# An antibody Fv against a beta/gamma crystallin

The binder covered a patch of strands and adjoining loops on a beta/gamma crystallin from Burkholderiaceae, a surface mixing aromatic side chains with charged and polar ones.

Target sequence: MIRRALAIIALALAQQAYAKPLAIPNDDSAADKAIAITTQYQLTHDNVECLQFDTFDKGTFYVVRVREIRPKACGGAPDVSPTLFFLKIRKSYGRTLMSADGDGSRYVLPKRVTKSD

Starting Fv: VH: DVQLQESGPSLVKPSQTLSLTCSVTGDSITSRDWSWIRKFPGNRLEYMGYVDPDGDTAYNPSLKSRISITRDTSKNQYYLDLNSVTTEDTATYYCANERLEYWGQGTLVTVSA VL: DIVLTQSPATLSVTPGNSVSLSCRASQSVNFWRHWYQQKSHESPRLLIKYGTTLESGIPSRFSGSGSGTDFTLSINSVETEDFGMYFCQQDVSAPFTFGGGTKLEIK

Binder residues are marked HC (heavy chain) or LC (light chain) and numbered sequentially along each chain; unmarked residues belong to the target. Every structure, and every gain, loss or tie in affinity, was computed rather than measured. Each design was built on and compared with the working design, the best one so far.

## CDR-L3 and CDR-H2

The first design changed LC S to H at position 93 and F to L at position 96. The serine had grazed D57, and the phenylalanine had rested against K58. Predicted affinity fell sharply. No reliable pose emerged, leaving the cause unclear, although leucine may have supported the lysine less well than a flat ring.

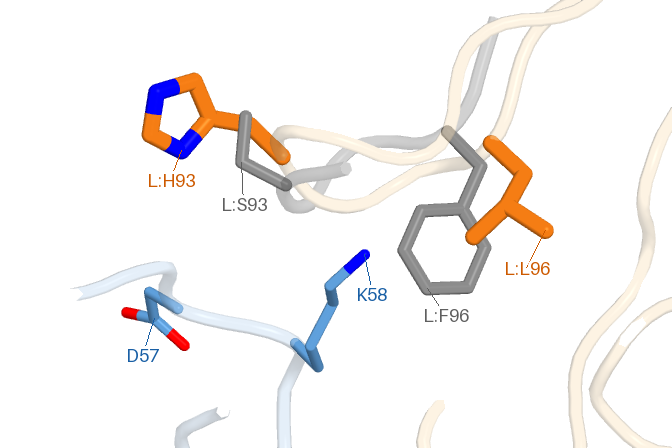
LC S to H at 93 and F to L at 96 near D57 and K58, with old side chains gray, new ones orange and target residues blue. The close-ups each come from a single predicted structure, whose polar contacts are dashed; the text goes by what most predictions agree on, which may be fewer bonds.

Next came HC D to G at position 56 and T to L at position 57. The aspartate had salt-bridged K20, hydrogen-bonded to S92 and touched T60, which the threonine only brushed. The prediction was a setback. The pose was uncertain, but glycine could not have kept those side-chain bonds.

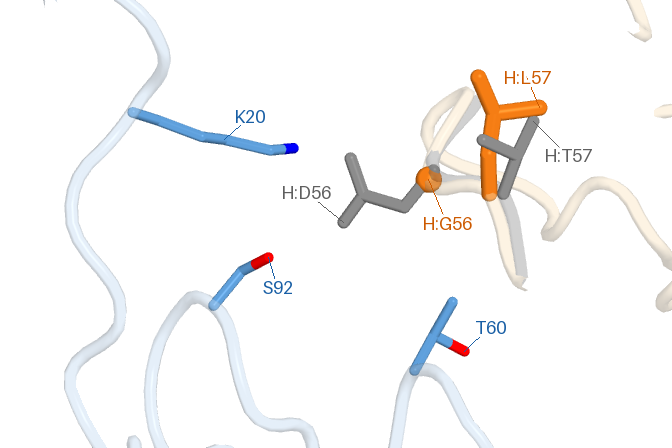
HC D to G at 56 and T to L at 57, overlaid on the earlier pose near K20, T60 and S92.

HC D to E at position 52 was paired with LC S to L at position 93. The aspartate had hydrogen-bonded to T60 and salt-bridged R90; the serine had skimmed D57. The model showed a large loss of affinity. It gave no dependable pose. Glutamate kept the charge but may have been too long to serve both partners.

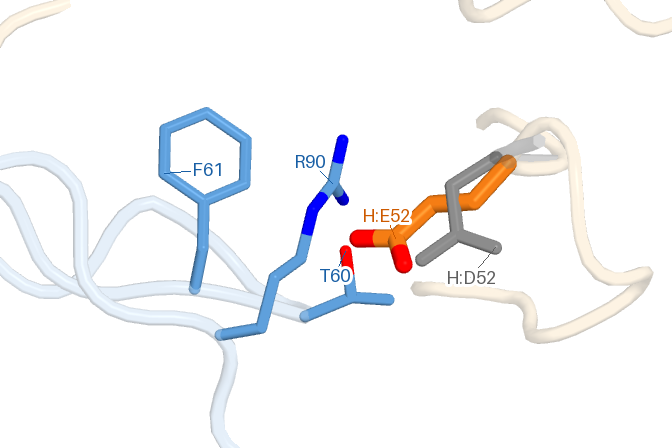
HC D to E at 52, overlaid on the earlier pose near T60, F61 and R90.

## CDR-L1 and the strand surface

Another design changed HC D to G at position 33, where the aspartate had paired with R90, and LC W to Y at position 32, where the tryptophan had covered F56, K58, V63 and F86. It was predicted to bind about equally well. The glycine made no stable contact, the tyrosine touched only K58, and HC E98 lost its salt bridge to K88. A new bridge from HC D54 to R90 may have compensated.

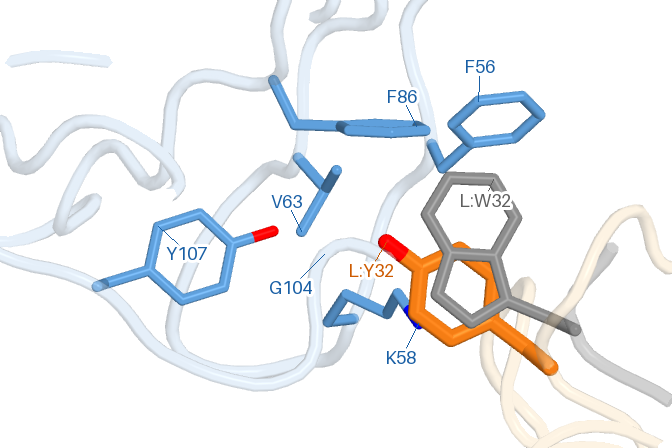
LC W to Y at 32 near F56, K58, V63 and F86.

LC F to S at position 31 replaced a ring that had leaned on F86. This produced a predicted gain in binding and became the working design. The serine only grazed D103, but HC Y50 now packed against F61 and HC D52 against R90. Removing bulk may have let the whole Fv settle more favorably.

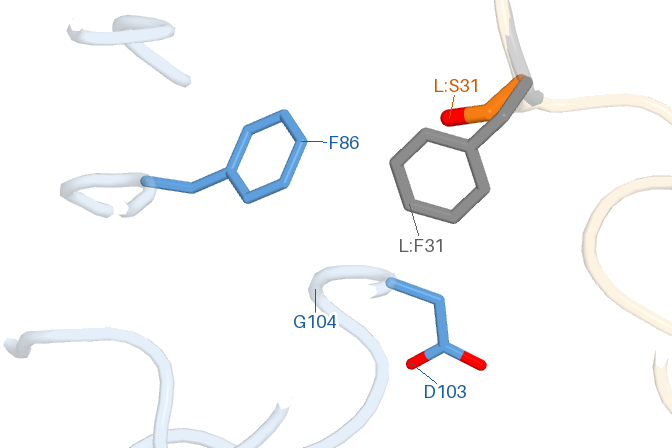
LC F to S at 31 near F86, D103 and G104.

Three substitutions followed together: HC D to N at position 56, LC W to F at position 32 and LC S to K at position 93. The aspartate had engaged K20, T60 and S92, the tryptophan had covered the patch around F56, and the serine had brushed D57. Computed affinity increased, and all three were carried forward.

The asparagine kept T60 and S92 but released K20, the phenylalanine retained all the tryptophan's partners, and the lysine hardly reached D57. LC Y50 gained a hydrogen bond to the G104 backbone, while HC D52 stopped packing on R90. The smaller ring evidently sufficed, but no single substitution could be credited.

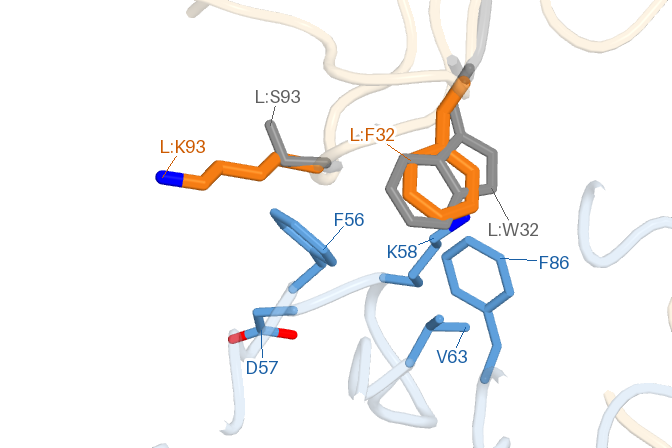
LC W to F at 32 and S to K at 93 near F56, D57, K58, V63 and F86.

## The heavy chain around T60, K88 and R90

HC Y to H at position 50 came with LC S to T at position 31, where the serine had lightly touched F86. The tyrosine had hydrogen-bonded to the K58 and T60 backbones and the T60 side chain, and packed against T60 and F61. The modelled change was neutral. Histidine kept the bonds to the K58 backbone and T60 side chain, while threonine made no lasting contact. HC D33 and HC E98 took over the packing on F61, perhaps offsetting the losses.

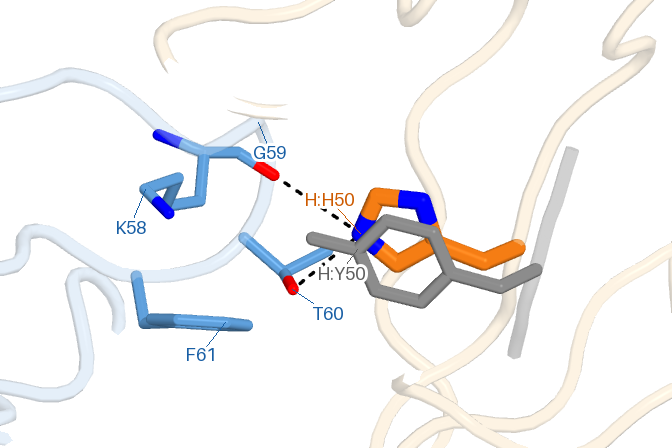
HC Y to H at 50 near K58, G59, T60 and F61.

The next design made HC Y to L at position 50, within that same network, and HC R to H at position 99, where the arginine had lain against S105. A large loss of affinity was predicted. The histidine bonded to the S105 backbone, but leucine merely packed on T60, and HC D52 lost its hydrogen bond there. A purely nonpolar side chain probably suited this polar loop poorly.

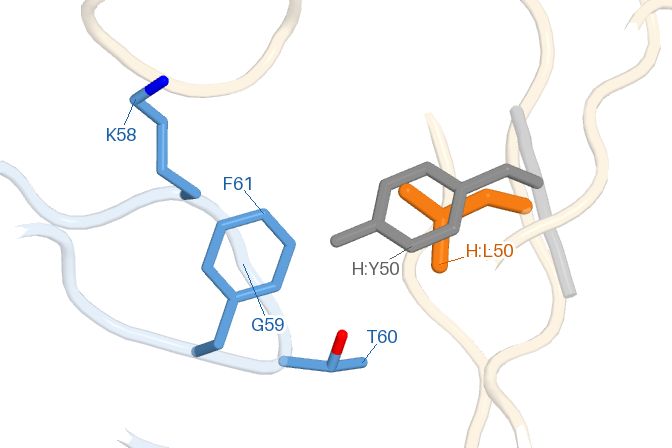
HC Y to L at 50 near K58, G59, T60 and F61.

HC Y to N at position 50 was then combined with LC N to Y at position 30 and LC V to M at position 92. Both LC residues had touched F56, and the asparagine had also hydrogen-bonded to R65. This design was expected to bind less tightly. The new HC asparagine bonded only to T60, perhaps too short to reach the K58 backbone. Both LC replacements still met F56, but the tyrosine packed on R65 without a hydrogen bond.

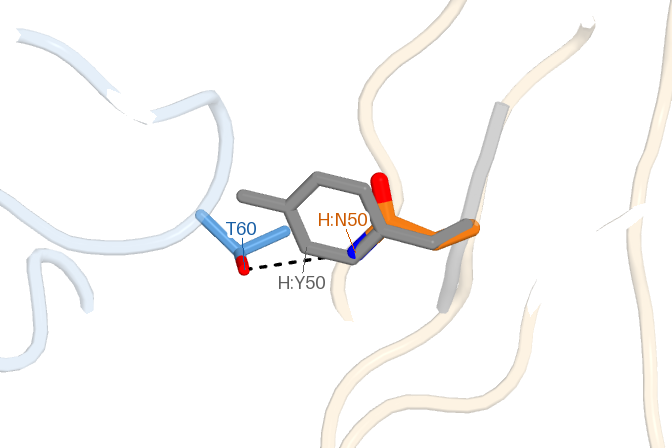
HC Y to N at 50 near T60, with the earlier binder overlaid on the new pose.

HC A to G at position 58 and E to D at position 98 shortened residues that had packed on G59 and salt-bridged K88, respectively. Together they produced a steep drop in predicted binding. No trustworthy pose was found; either the missing methyl group or the acid's shorter reach could have mattered.

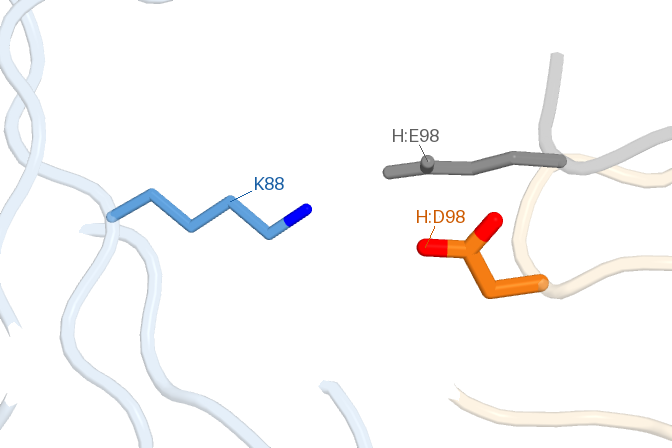
HC E to D at 98 near K88.

HC D to R at position 52, made alone, reversed the charge of the residue that had held T60 and R90. Computed affinity decreased greatly. The pose was unresolved, but a long, positive side chain beside R90 probably brought both repulsion and crowding.

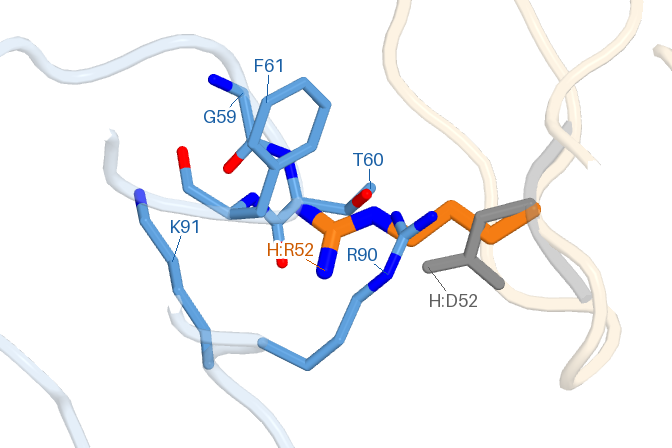
HC D to R at 52, overlaid on the earlier pose near T60, F61 and R90.

## The edges of the interface

One design changed HC D to Q at position 54, HC T to F at position 57 and LC Y to A at position 50. The aspartate had touched Y93, the threonine had grazed T60, and the tyrosine had lain along D103, G104 and S105, bonding to the G104 backbone. The model indicated a setback. The HC contacts persisted, whereas alanine scarcely reached D103, so the uncovered loop was a plausible cause.

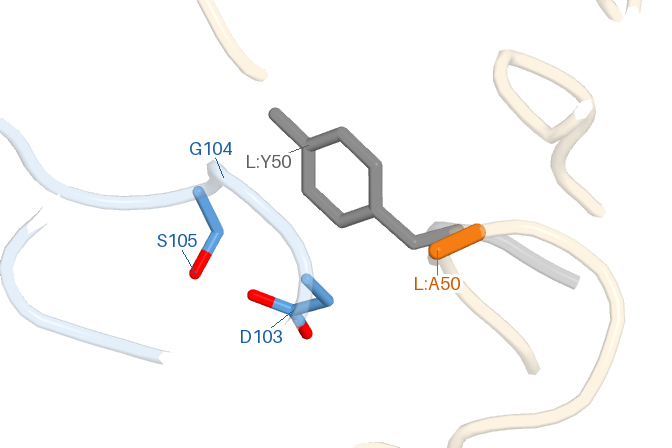
LC Y to A at 50 near D103, G104 and S105.

Another made HC D to P at position 52, HC D to E at position 54 and LC Y to P at position 50. The old residues had contacted T60 and R90, Y93, and the D103–S105 loop, respectively. The predicted loss was large. No convincing pose remained. Proline lacked the polar groups it replaced and may also have distorted both binder loops.

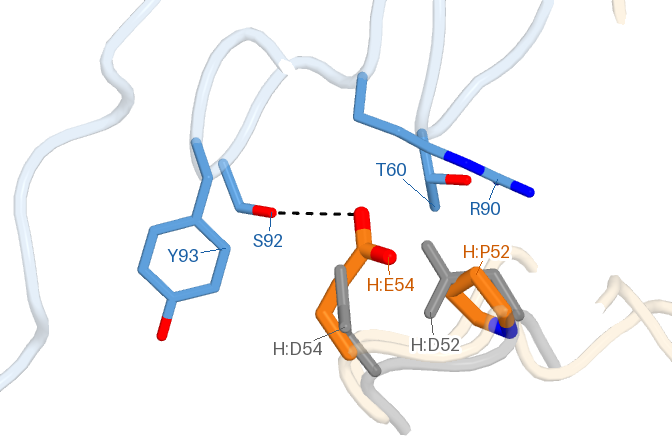
HC D to P at 52 and D to E at 54 near T60, R90, S92 and Y93.

HC N to D at position 56 and LC S to F at position 31 restored starting residues. The asparagine had contacted T60 and S92, and the serine had brushed F86. The pair was expected to weaken binding. Yet the K20 salt bridge returned, the ring packed on R65 and F86, and HC D33 bridged to K88. These added contacts did not explain the result, though it agreed with the earlier preference for serine at LC position 31.

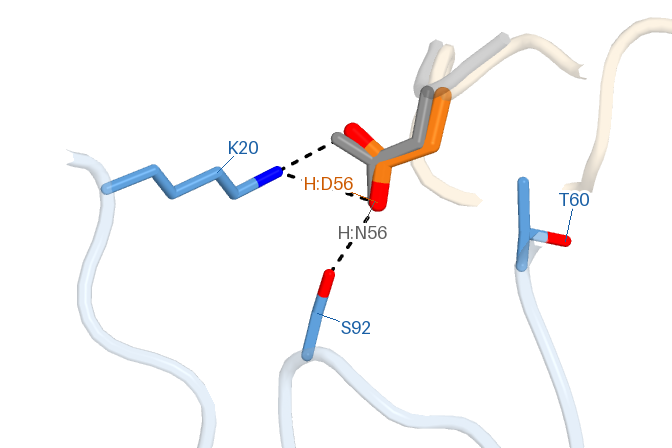
HC N to D at 56 near K20, T60 and S92.

LC N to S at position 30 and V to A at position 92 trimmed two residues that had touched F56, the former also bonding to R65. The pair produced a modelled gain in binding and entered the working design. Both kept their contacts, while hydrogen bonds from HC N56 to S92 and LC Y50 to G104 disappeared. The contacts offered no clear explanation; smaller side chains may have fitted F56 more easily.

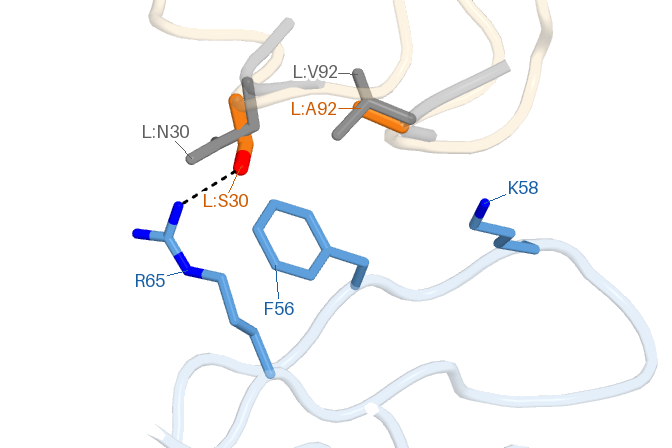
LC N to S at 30 and V to A at 92 near F56, K58 and R65.

LC A to S at position 94 altered a residue that had packed on K58 and shared a backbone hydrogen bond with D57. Predicted affinity was maintained, and the working design stayed as it was. Serine kept both contacts, its hydroxyl apparently adding little.

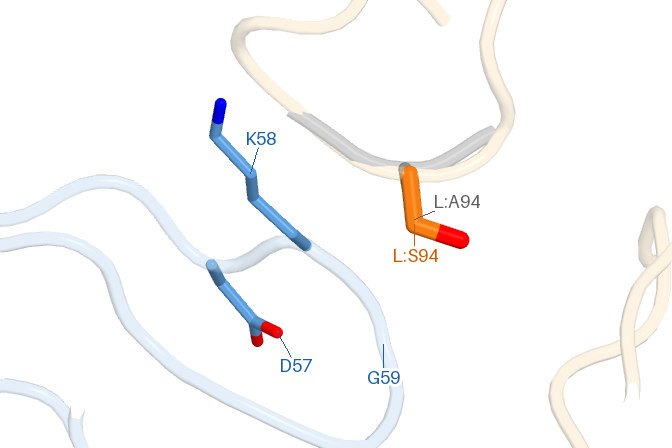
LC A to S at 94 near D57, K58 and G59.

## The interface as a whole

The best design carried HC N56 and LC S30, S31, F32, A92 and K93. It was predicted to bind far better than the start, with a confidently modelled interface.

Final Fv: VH: DVQLQESGPSLVKPSQTLSLTCSVTGDSITSRDWSWIRKFPGNRLEYMGYVDPDGNTAYNPSLKSRISITRDTSKNQYYLDLNSVTTEDTATYYCANERLEYWGQGTLVTVSA VL: DIVLTQSPATLSVTPGNSVSLSCRASQSVSSFRHWYQQKSHESPRLLIKYGTTLESGIPSRFSGSGSGTDFTLSINSVETEDFGMYFCQQDAKAPFTFGGGTKLEIK

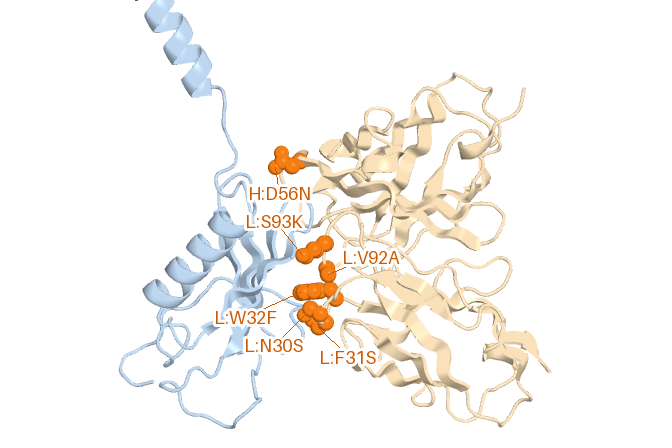
The final complex, with the target pale blue, the binder pale orange and side chains that differ from the start as orange spheres.

Against this target, the predictions favored a polar ring at HC position 50 for the K58–T60 loop, aspartate at HC 52 for T60 and R90, and retaining HC A58 and HC E98 beside G59 and K88. Neutral asparagine sufficed at HC 56. On the light chain, they favored phenylalanine at 32 over F56, K58, V63 and F86, small residues at 30, 31 and 92, and keeping LC F96 against K58 and LC Y50 along the D103–S105 loop.

They argued against a positive charge facing R90, a bulky ring at LC 31, and losing the ring at position 50 of either chain. Apart from the single substitutions at LC 31, LC 94 and HC 52, these preferences rested on combined changes and remained tentative.